# Antibody variants against coenzyme PQQ synthesis protein D

The target is coenzyme PQQ synthesis protein D (PqqD) from Spirochaetota, possibly a single domain of it.

Target sequence: MIKLHSGLGLSEIDGETVILDSRSGRYYALNGTGSRMLALVLEKGSVAAMLEAMSAEYDVPEDVLAKDWDTLRKELSSRNLLESGA

Starting antibody Fv, numbered sequentially along each chain: VH: QVQLVESGGGVVQPGRSLRLSCAASGFTYIYNGSHWVRQAPGKGLEWVAVILYDGSLKYYADSVKGRFTISRDNSKNTLYLQMNSLRAEDTAVYYCARQELVSIGRDDGDMIWGQGTMVTVSS VL: DIQMTQSPSTLSASVGDRVTITCRASQSIGSNLAWYQQKPGKAPKLLIYKASILQSGVPLRFSGSGSGTEFTLTISSLQPDDFATYYCQQEYQLLTFGQGTKVEIK

Backbone model:
């Protein structure tokens, strides 16, 4: 189950998510695709459900999107933006 | 290219005040953290304070808490450090530094540094 | 508050030497570690970010490694331009700098 760290502030600008990590004082931005992936995985509670929805919406194979998700997840995790065990 | 220029340094007696300014020029993303970092002569870098883009969050090093106030004027693209009750140990070059928004999946934003302004506190 | 400890404080080396500088964090910071070079009278210059990624325009003889609490900056073959002071810096929780490592001519 994917869950963001509770200390984050989120906002949206032109379809792109901006994250403030109040712990570091650092701002992050995701591109449109990454923003949509994050929104869907949090809404649906499942990576598999997010990938299915993204594949239909973008007309892209799920295995390509799964690689994109794994990259995004690793970036979020390495910056301590995800809760432990996610 | 964003450029940062500090001003307002000088020689003052202990107990007095100074206000430092840091003017930014060039294109600037609105989401950034703006910092003051100082370096005493012959010593290492010491973080002093940060202010987030909307001014709502400010953090200070323990060594300056209660004496220094960070602020920003986004309409003038300028960062300030009000330094009150100055002490000899506050003698340093003061740099402003701007931590730009990080675009996940692209190159990380660099910390952009000014050239520094010297503050000397001596009797 | 996260403490950053650099080792050594001063290092004497000759042109061509391999130089290694270490940085230890008081708690895990993941890969949120940058390395800076500073020459007298100048602002710090970013060399490496995210522990191991070389900043654009930085010579390939510089490299970084580590994650968690222990990090290393390596200069594979020291050049005359590399005599400077080096700082590690965490950005996991605010900012904290190591005390610096001065690299001097032997």
């Amino acid at each position: 189950m994917i869950k963001l760290h509770s200390g984050l502030g989120l906002s949206e600008i032109d379809g792109e998510t901006v994250i403030l990590d109040s712990r570091s004082g650092r701002y992050y931005a995701l591109n449109g695709t990454g923003s949509r992936m994050l929104a869907l995985v949090l809404e649906k509670g499942s990576v598999a459900a997010m990938l299915e929805a993204m594949s239909a919406e973008y007309d892209v194979p799920e295995d390509v999107l799964a690689k994109d998700w794994d990259t995004l997840r690793k970036e979020l995790s390495s910056r301590n933006l995800l809760e432990s065990g996610a | 290219q964003v450029q940062l220029v500090e001003s307002g340094g000088g020689v003052v007696q202990p107990g007095r005040s100074l206000r430092l300014s840091c003017a930014a020029s060039g294109f600037t993303y609105i989401y950034n953290g703006s910092h003051w970092v100082r370096q005493a002569p012959g010593k290492g870098l010491e973080w002093v304070a940060v202010i987030l883009y909307d001014g709502s969050l400010k953090y200070y090093a323990d060594s300056v808490k209660g004496r220094f106030t960070i602020s920003r004027d986004n309409s003038k693209n300028t960062l300030y450090l009000q330094m009150n009750s100055l002490r000899a140990e506050d003698t340093a070059v003061y740099y402003c530094a701007r931590q730009e928004l990080v675009s996940i999946g692209r190159d990380d934003g660099d910390m952009i540094w000014g050239q520094g302004t010297m503050v000397t506190v001596s009797s | 508050d996260i403490q950053m400890t650099q080792s050594p404080s001063t290092l004497s080396a000759s042109v061509g030497d391999r130089v290694t500088i270490t940085c230890r964090a008081s708690q895990s910071i993941g890969s949120n570690l940058a390395w800076y070079q500073q020459k007298p009278g100048k602002a710090p210059k970013l060399l490496i970010y995210k522990a191991s990624i070389l900043q654009s325009g930085v010579p390939l003889r510089f490299s970084g490694s580590g994650s968690g609490t222990e990090f290393t900056l390596t200069i594979s073959s020291l050049q005359p331009d590399d005599f400077a002071t080096y700082y590690c810096q965490q950005e996991y929780q605010l900012l904290t700098f190591g005390q610096g490592t001065k690299v001097e001519i032997k």

Every structure here, and every gain, loss or tie, is computed rather than measured.

## The light-chain loops and the base of CDR-H3

Q: What does VL S31L/Q93Y do to the starting design, the first parent?

A: The variant ranks lower. In the parent, VL S31 has no steady contact and VL Q93 only grazes target loop residues R23 and S24. The variant cannot be placed reliably, and such faint contacts do not explain why.

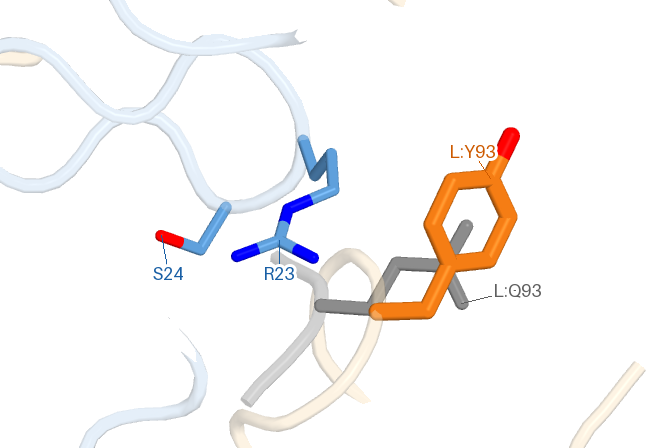
VL Q93Y beside target R23 and S24, with the old side chain gray, the new one orange and target residues blue. These views use one predicted model apiece and draw its polar contacts as dashes; a bond that most other predictions lack is treated as absent in the text.

Q: How does VH D108N with VL L94M fare?

A: Predicted binding is much weaker. VH D108 forms a salt bridge with target R79, while VL L94 brushes target R23 and S24. No dependable binding mode emerges. Neutral asparagine cannot keep the charge pairing, a plausible but unisolated cause.

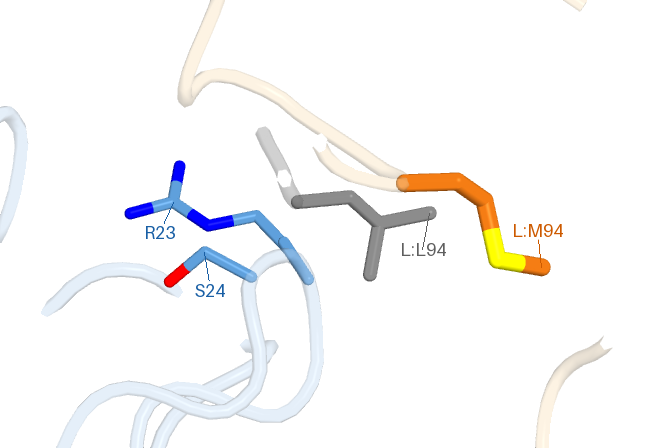
VL L94M near target R23 and S24.

Q: What about VH G33L/Q99F?

A: The modelled interface deteriorates sharply. VH G33 lies just against target Y27, and VH Q99 packs on target R26. Both swaps add bulk beside the same strand, so crowding may be why the variant finds no settled position.

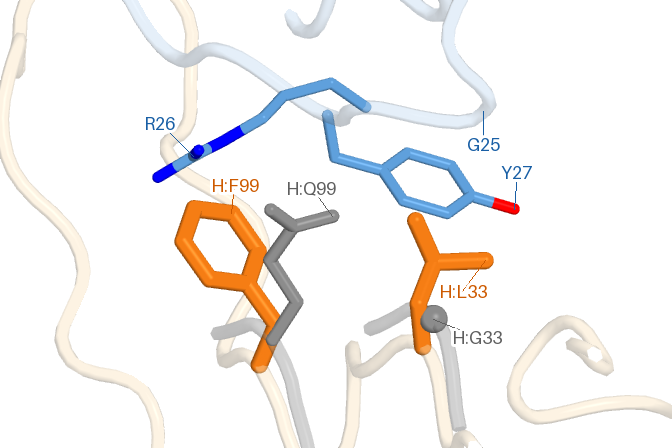
VH G33L/Q99F laid onto the parent's pose, with target G25, R26 and Y27.

## CDR-H2 and the target's strands

Q: What comes of VH L57Y with VL Y92W?

A: This variant ranks higher and becomes the parent. VH L57 hardly reaches target L20, whereas tyrosine rests against both L20 and S22. VL W92 keeps the old tyrosine's contact with target N80. Broader packing may help, though either swap could be responsible.

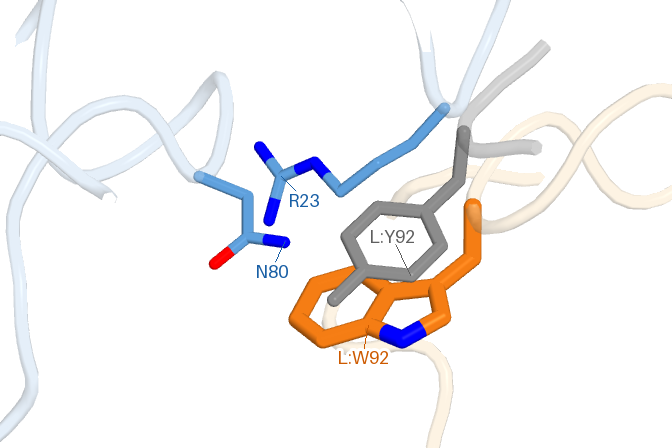
VL Y92W with target R23 and N80.

Q: How does VH L52S/Q99W compare with this parent?

A: It is predicted to diminish binding greatly. VH L52 leans on target L20 and G25, and VH Q99 on target R26. One side chain shrinks as the other grows, and with no trustworthy model of the complex, their effects cannot be separated.

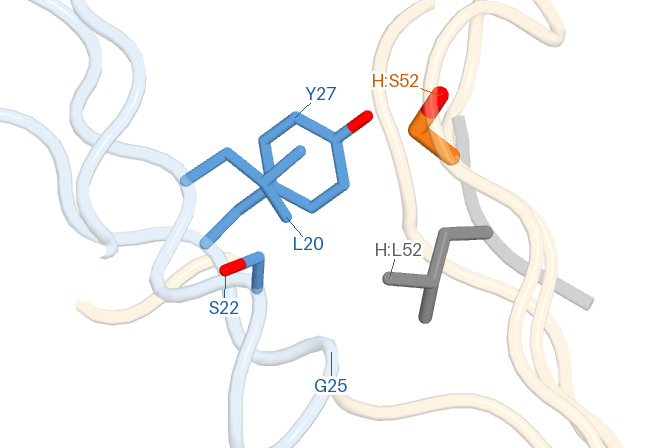
VH L52S with target L20, S22, G25 and Y27.

Q: What happens with VH L52I/D54E/S103A/I104N?

A: The variant ranks far lower, and its placement is uncertain. Besides altering VH L52, it changes VH D54 and S103, which skim target Y27 and A29 respectively. VH I104 packs against target Y28, L30 and E75, with a backbone hydrogen bond to A29. Polar asparagine in that largely hydrophobic spot is a likely culprit among the four.

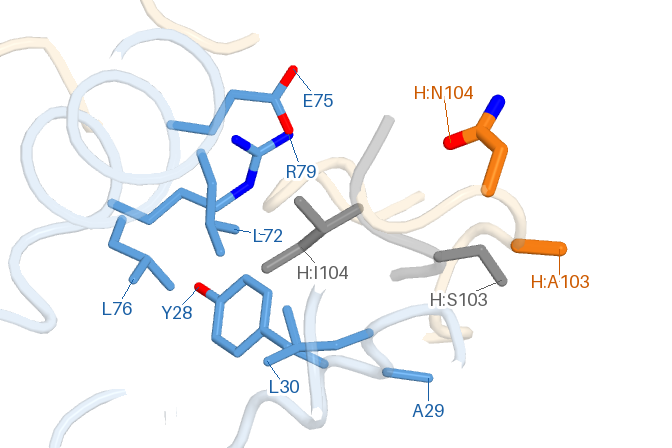
VH S103A/I104N laid onto the parent's pose, with target Y28, A29, L30 and E75.

## CDR-H3 and its neighbours

Q: Where does VH V102G with VL K50T lead?

A: Predicted binding is far weaker, with no convincing complex. VH V102 pairs its backbone with target Y27 and A29 and packs on Y28. Glycine loses that side chain and may loosen the strand pairing. Threonine removes VL K50's positive charge near target R79, but any relief is evidently insufficient.

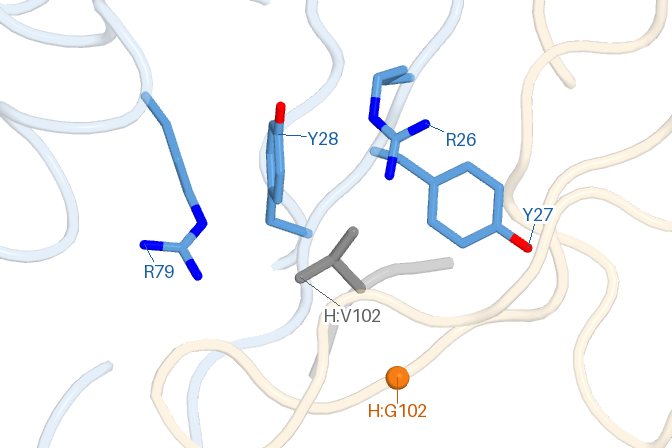
VH V102G with target R26, Y27, Y28 and R79.

Q: And VH Y31D/L101D?

A: The modelled interface deteriorates severely. VH Y31 covers target I13 and Y27, and VH L101 covers target Y27, Y28 and A29. The variant has no reliable fit, probably because two carboxylates are costly to bury against a nonpolar surface.

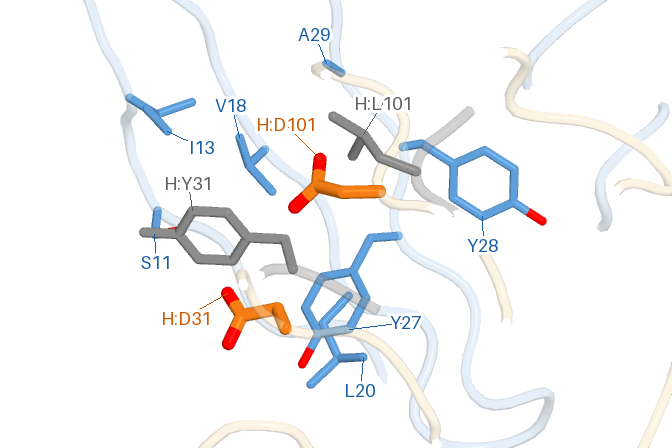
VH Y31D/L101D laid onto the parent's pose, with target I13, V18, Y27, Y28 and A29.

Q: What does VH S103H do alone?

A: It is predicted to boost binding and is carried forward. Serine and histidine both make only glancing contact with target A29, so the gain belongs to this swap but the contacts do not account for it.

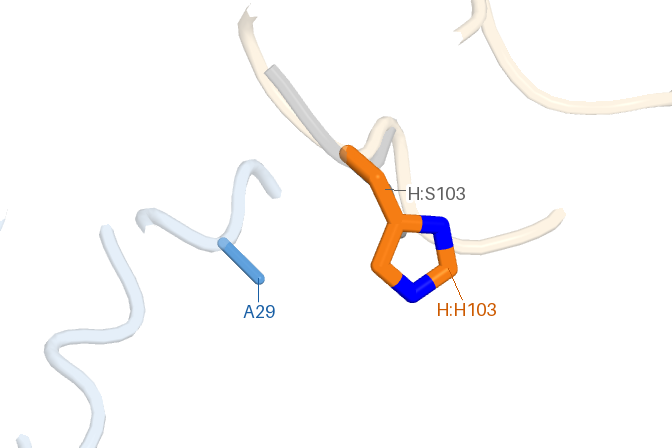
VH S103H beside target A29.

Q: How does VH L52I/D107S perform?

A: It ranks lower than the parent. VH L52 touches target L20, G25 and Y27, while isoleucine keeps only L20. VH S107 also loses the aspartate's slight contact with target R79. Either loss could matter.

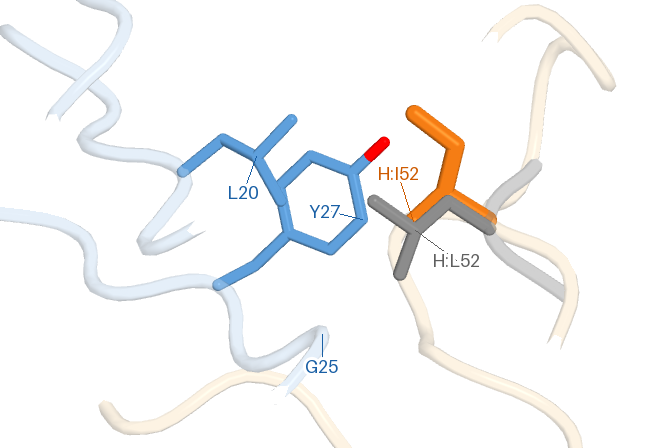
VH L52I with target L20, G25 and Y27.

Q: What follows from VH Q99W with VL E91D?

A: Predicted binding is weaker. Both positions keep their contacts with target R26, tryptophan by packing and aspartate by a salt bridge. Elsewhere, VH G33 gains a backbone hydrogen bond to target G25, and VH L52 trades target Y27 for S22. That shift suggests the large ring fits only with some rearrangement.

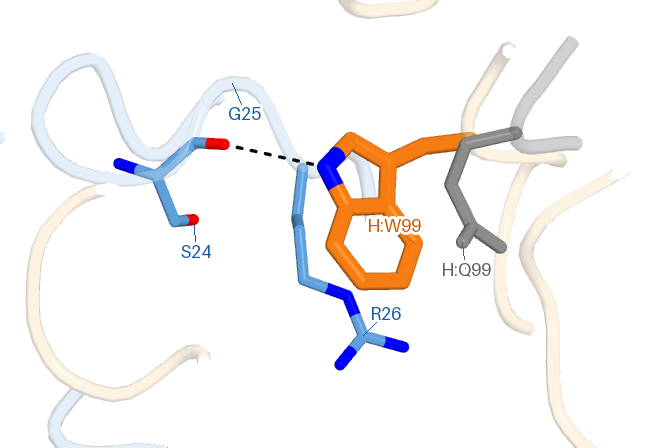
VH Q99W with target S24, G25 and R26.

## The rim of the interface

Q: What is the effect of VH L52S/Y57L with VL S31L/W92L?

A: The modelled interface improves, making this the new parent. VH S52 keeps only target Y27, but the restored VH L57 packs on target L20 and S22. VH Y59 takes over the hydrogen bond that VH Y57 made to the target S22 backbone. VL L31 just reaches target S78, and VL L92 still meets target N80.

No single swap can be credited. Still, VH L52S and VL S31L each appeared in a lower-ranked variant, so their partners evidently matter.

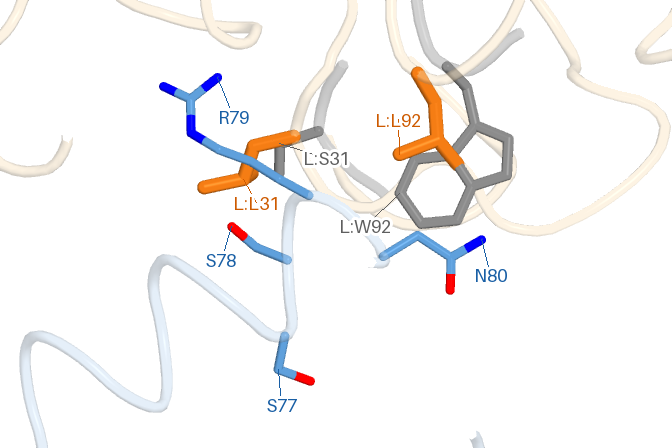
VL S31L/W92L with target S78, R79 and N80.

Q: Does VH Y31W/Y59G change the ranking?

A: The variant ranks about level, so the parent stays. VH W31 adds target V18 to the tyrosine's contacts with I13 and Y27, while VH G59 gives up both packing and a hydrogen bond at target S22. A gain and a loss may cancel, or both may be small.

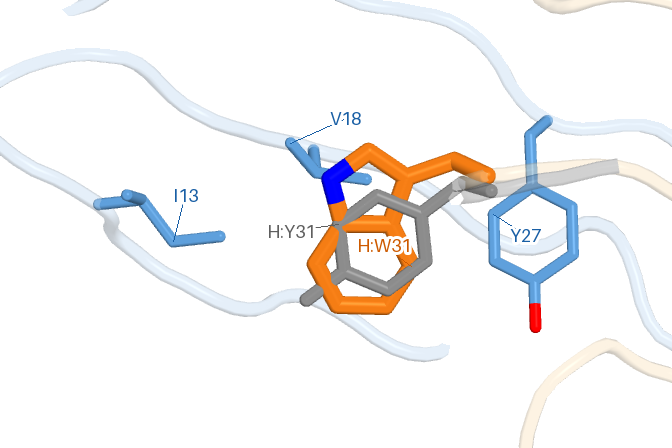
VH Y31W with target I13, V18 and Y27.

Q: What about VL L94G by itself?

A: It is predicted to diminish binding. Leucine only grazes target R23 and S24, whereas glycine makes a backbone hydrogen bond with R23. Added loop flexibility might outweigh that bond, but the contacts alone do not explain the drop.

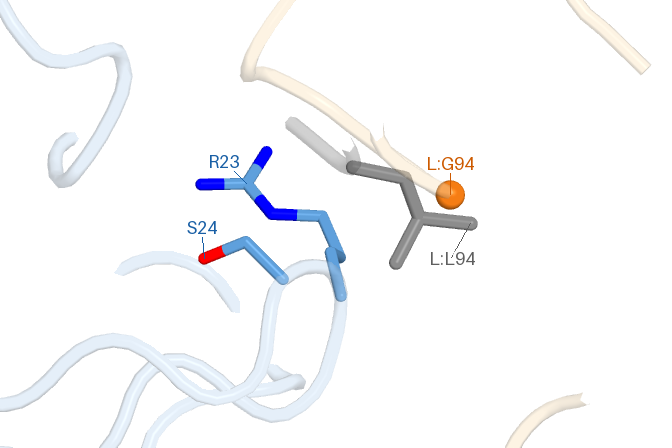
VL L94G beside target R23 and S24.

## Around target R26 and the helix

Q: How does VH D110G with VL E91D turn out?

A: Predicted binding is essentially unchanged, and the parent is kept. VH position 110 has no steady contact either way, and the shorter VL D91 still forms the salt bridge with target R26. New contacts from VH V102 to target R79, VL L31 to target S78 and VL N32 to target N80 bring no net benefit. This tolerance of aspartate casts more suspicion on tryptophan in the earlier VH Q99W pairing with VL E91D.

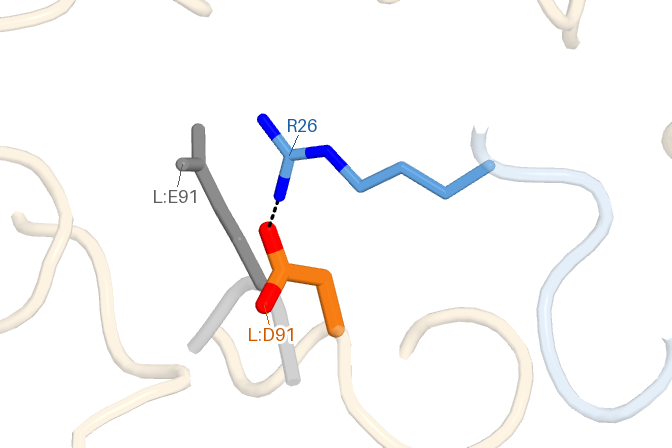
VL E91D with target R26.

Q: What results from VH V50S/L101F/D110Q with VL K50H?

A: The variant ranks much lower. VH F101 reaches target I13 and V18 and keeps Y27, but leaves Y28 and A29. Meanwhile VH Y31 loses its packing on target Y27 and VH Y53 its hydrogen bond there, perhaps displaced by the ring, and VH Y59 stops packing on target S22.

VL H50 contacts target S78 and R79 but forfeits the salt bridge to E75. VH S50 loses a faint touch on target S24, and VH Q110 stays out of contact. New contacts from VH H103 to target A29 and VH G105 to target E75 do not compensate.

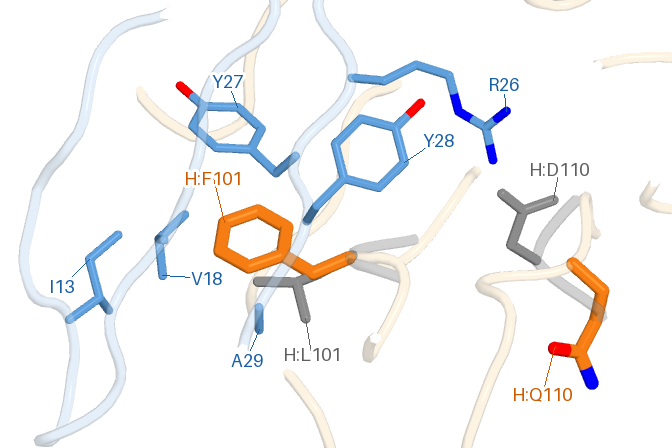
VH L101F/D110Q with target I13, V18, R26, Y27, Y28 and A29.

Q: What does VH Q99A with VL N32V do?

A: Predicted binding is stronger, and both swaps are kept. VH A99 still packs on target R26, and VH E100 gains a backbone hydrogen bond to it, suggesting that a smaller side chain lets the loop settle closer. VL V32 exchanges a hydrogen bond to the target S78 backbone for light contact with S78, R79 and N80. VL L31 now packs on target S78 and VL K50 on target R79, although VH Y59 loses packing on target S22. Either swap may drive the gain.

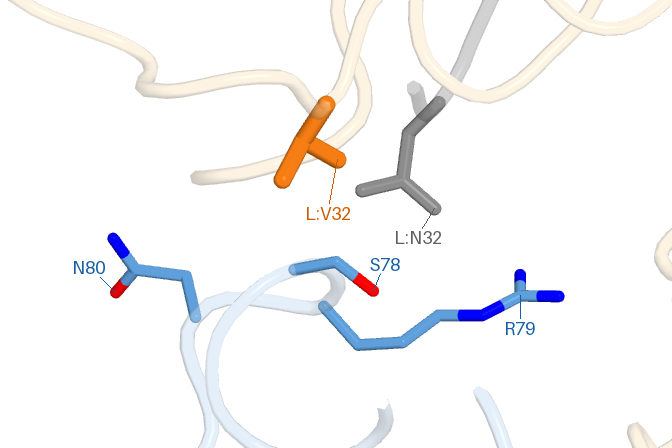
VL N32V with target S78, R79 and N80.

## What the target wants

That last variant is the best overall. It ranks far higher than the start, has a confidently modelled interface, and carries VH L52S/Q99A/S103H and VL S31L/N32V/Y92L.

Final sequence: VH: QVQLVESGGGVVQPGRSLRLSCAASGFTYIYNGSHWVRQAPGKGLEWVAVISYDGSLKYYADSVKGRFTISRDNSKNTLYLQMNSLRAEDTAVYYCARAELVHIGRDDGDMIWGQGTMVTVSS VL: DIQMTQSPSTLSASVGDRVTITCRASQSIGLVLAWYQQKPGKAPKLLIYKASILQSGVPLRFSGSGSGTEFTLTISSLQPDDFATYYCQQELQLLTFGQGTKVEIK

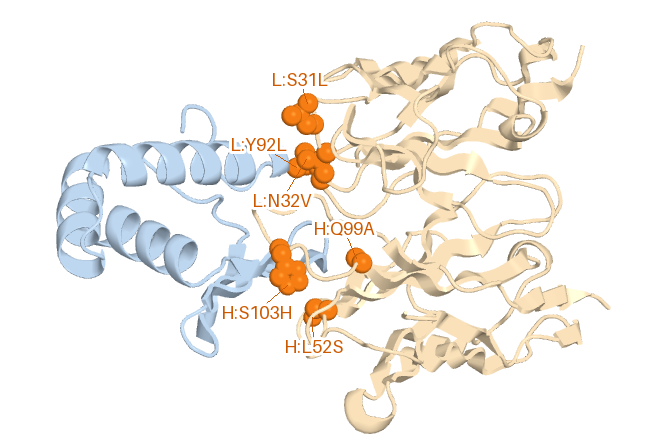
The whole final complex, with the target pale blue, the binder pale orange and side chains that differ from the start as orange spheres.

The predictions favor a CDR-H3 that pairs its backbone with target Y27 and A29, using aliphatic VH L101, V102 and I104 to cover the surface from Y27 to L30. They also favor an aromatic at VH 31 over target I13 and V18, and histidine over serine at VH 103.

Target R26 suits an acid at VL 91, a small residue at VH 99 and backbone hydrogen bonds from CDR-H3. Near the helix, the favored designs keep VH D108 and VL K50, whose lysine pairs with target E75. At the rim, leucines at VH 57 and VL 31 and 92 meet target L20, S78 and N80 respectively.

The predictions argue against charged or polar swaps in the hydrophobic centre, large rings at VH 99 or 101, and glycine at VH 102 or VL 94. Only the comparisons at VH 103 and VL 94 rest on single swaps; the others are inferred from combinations.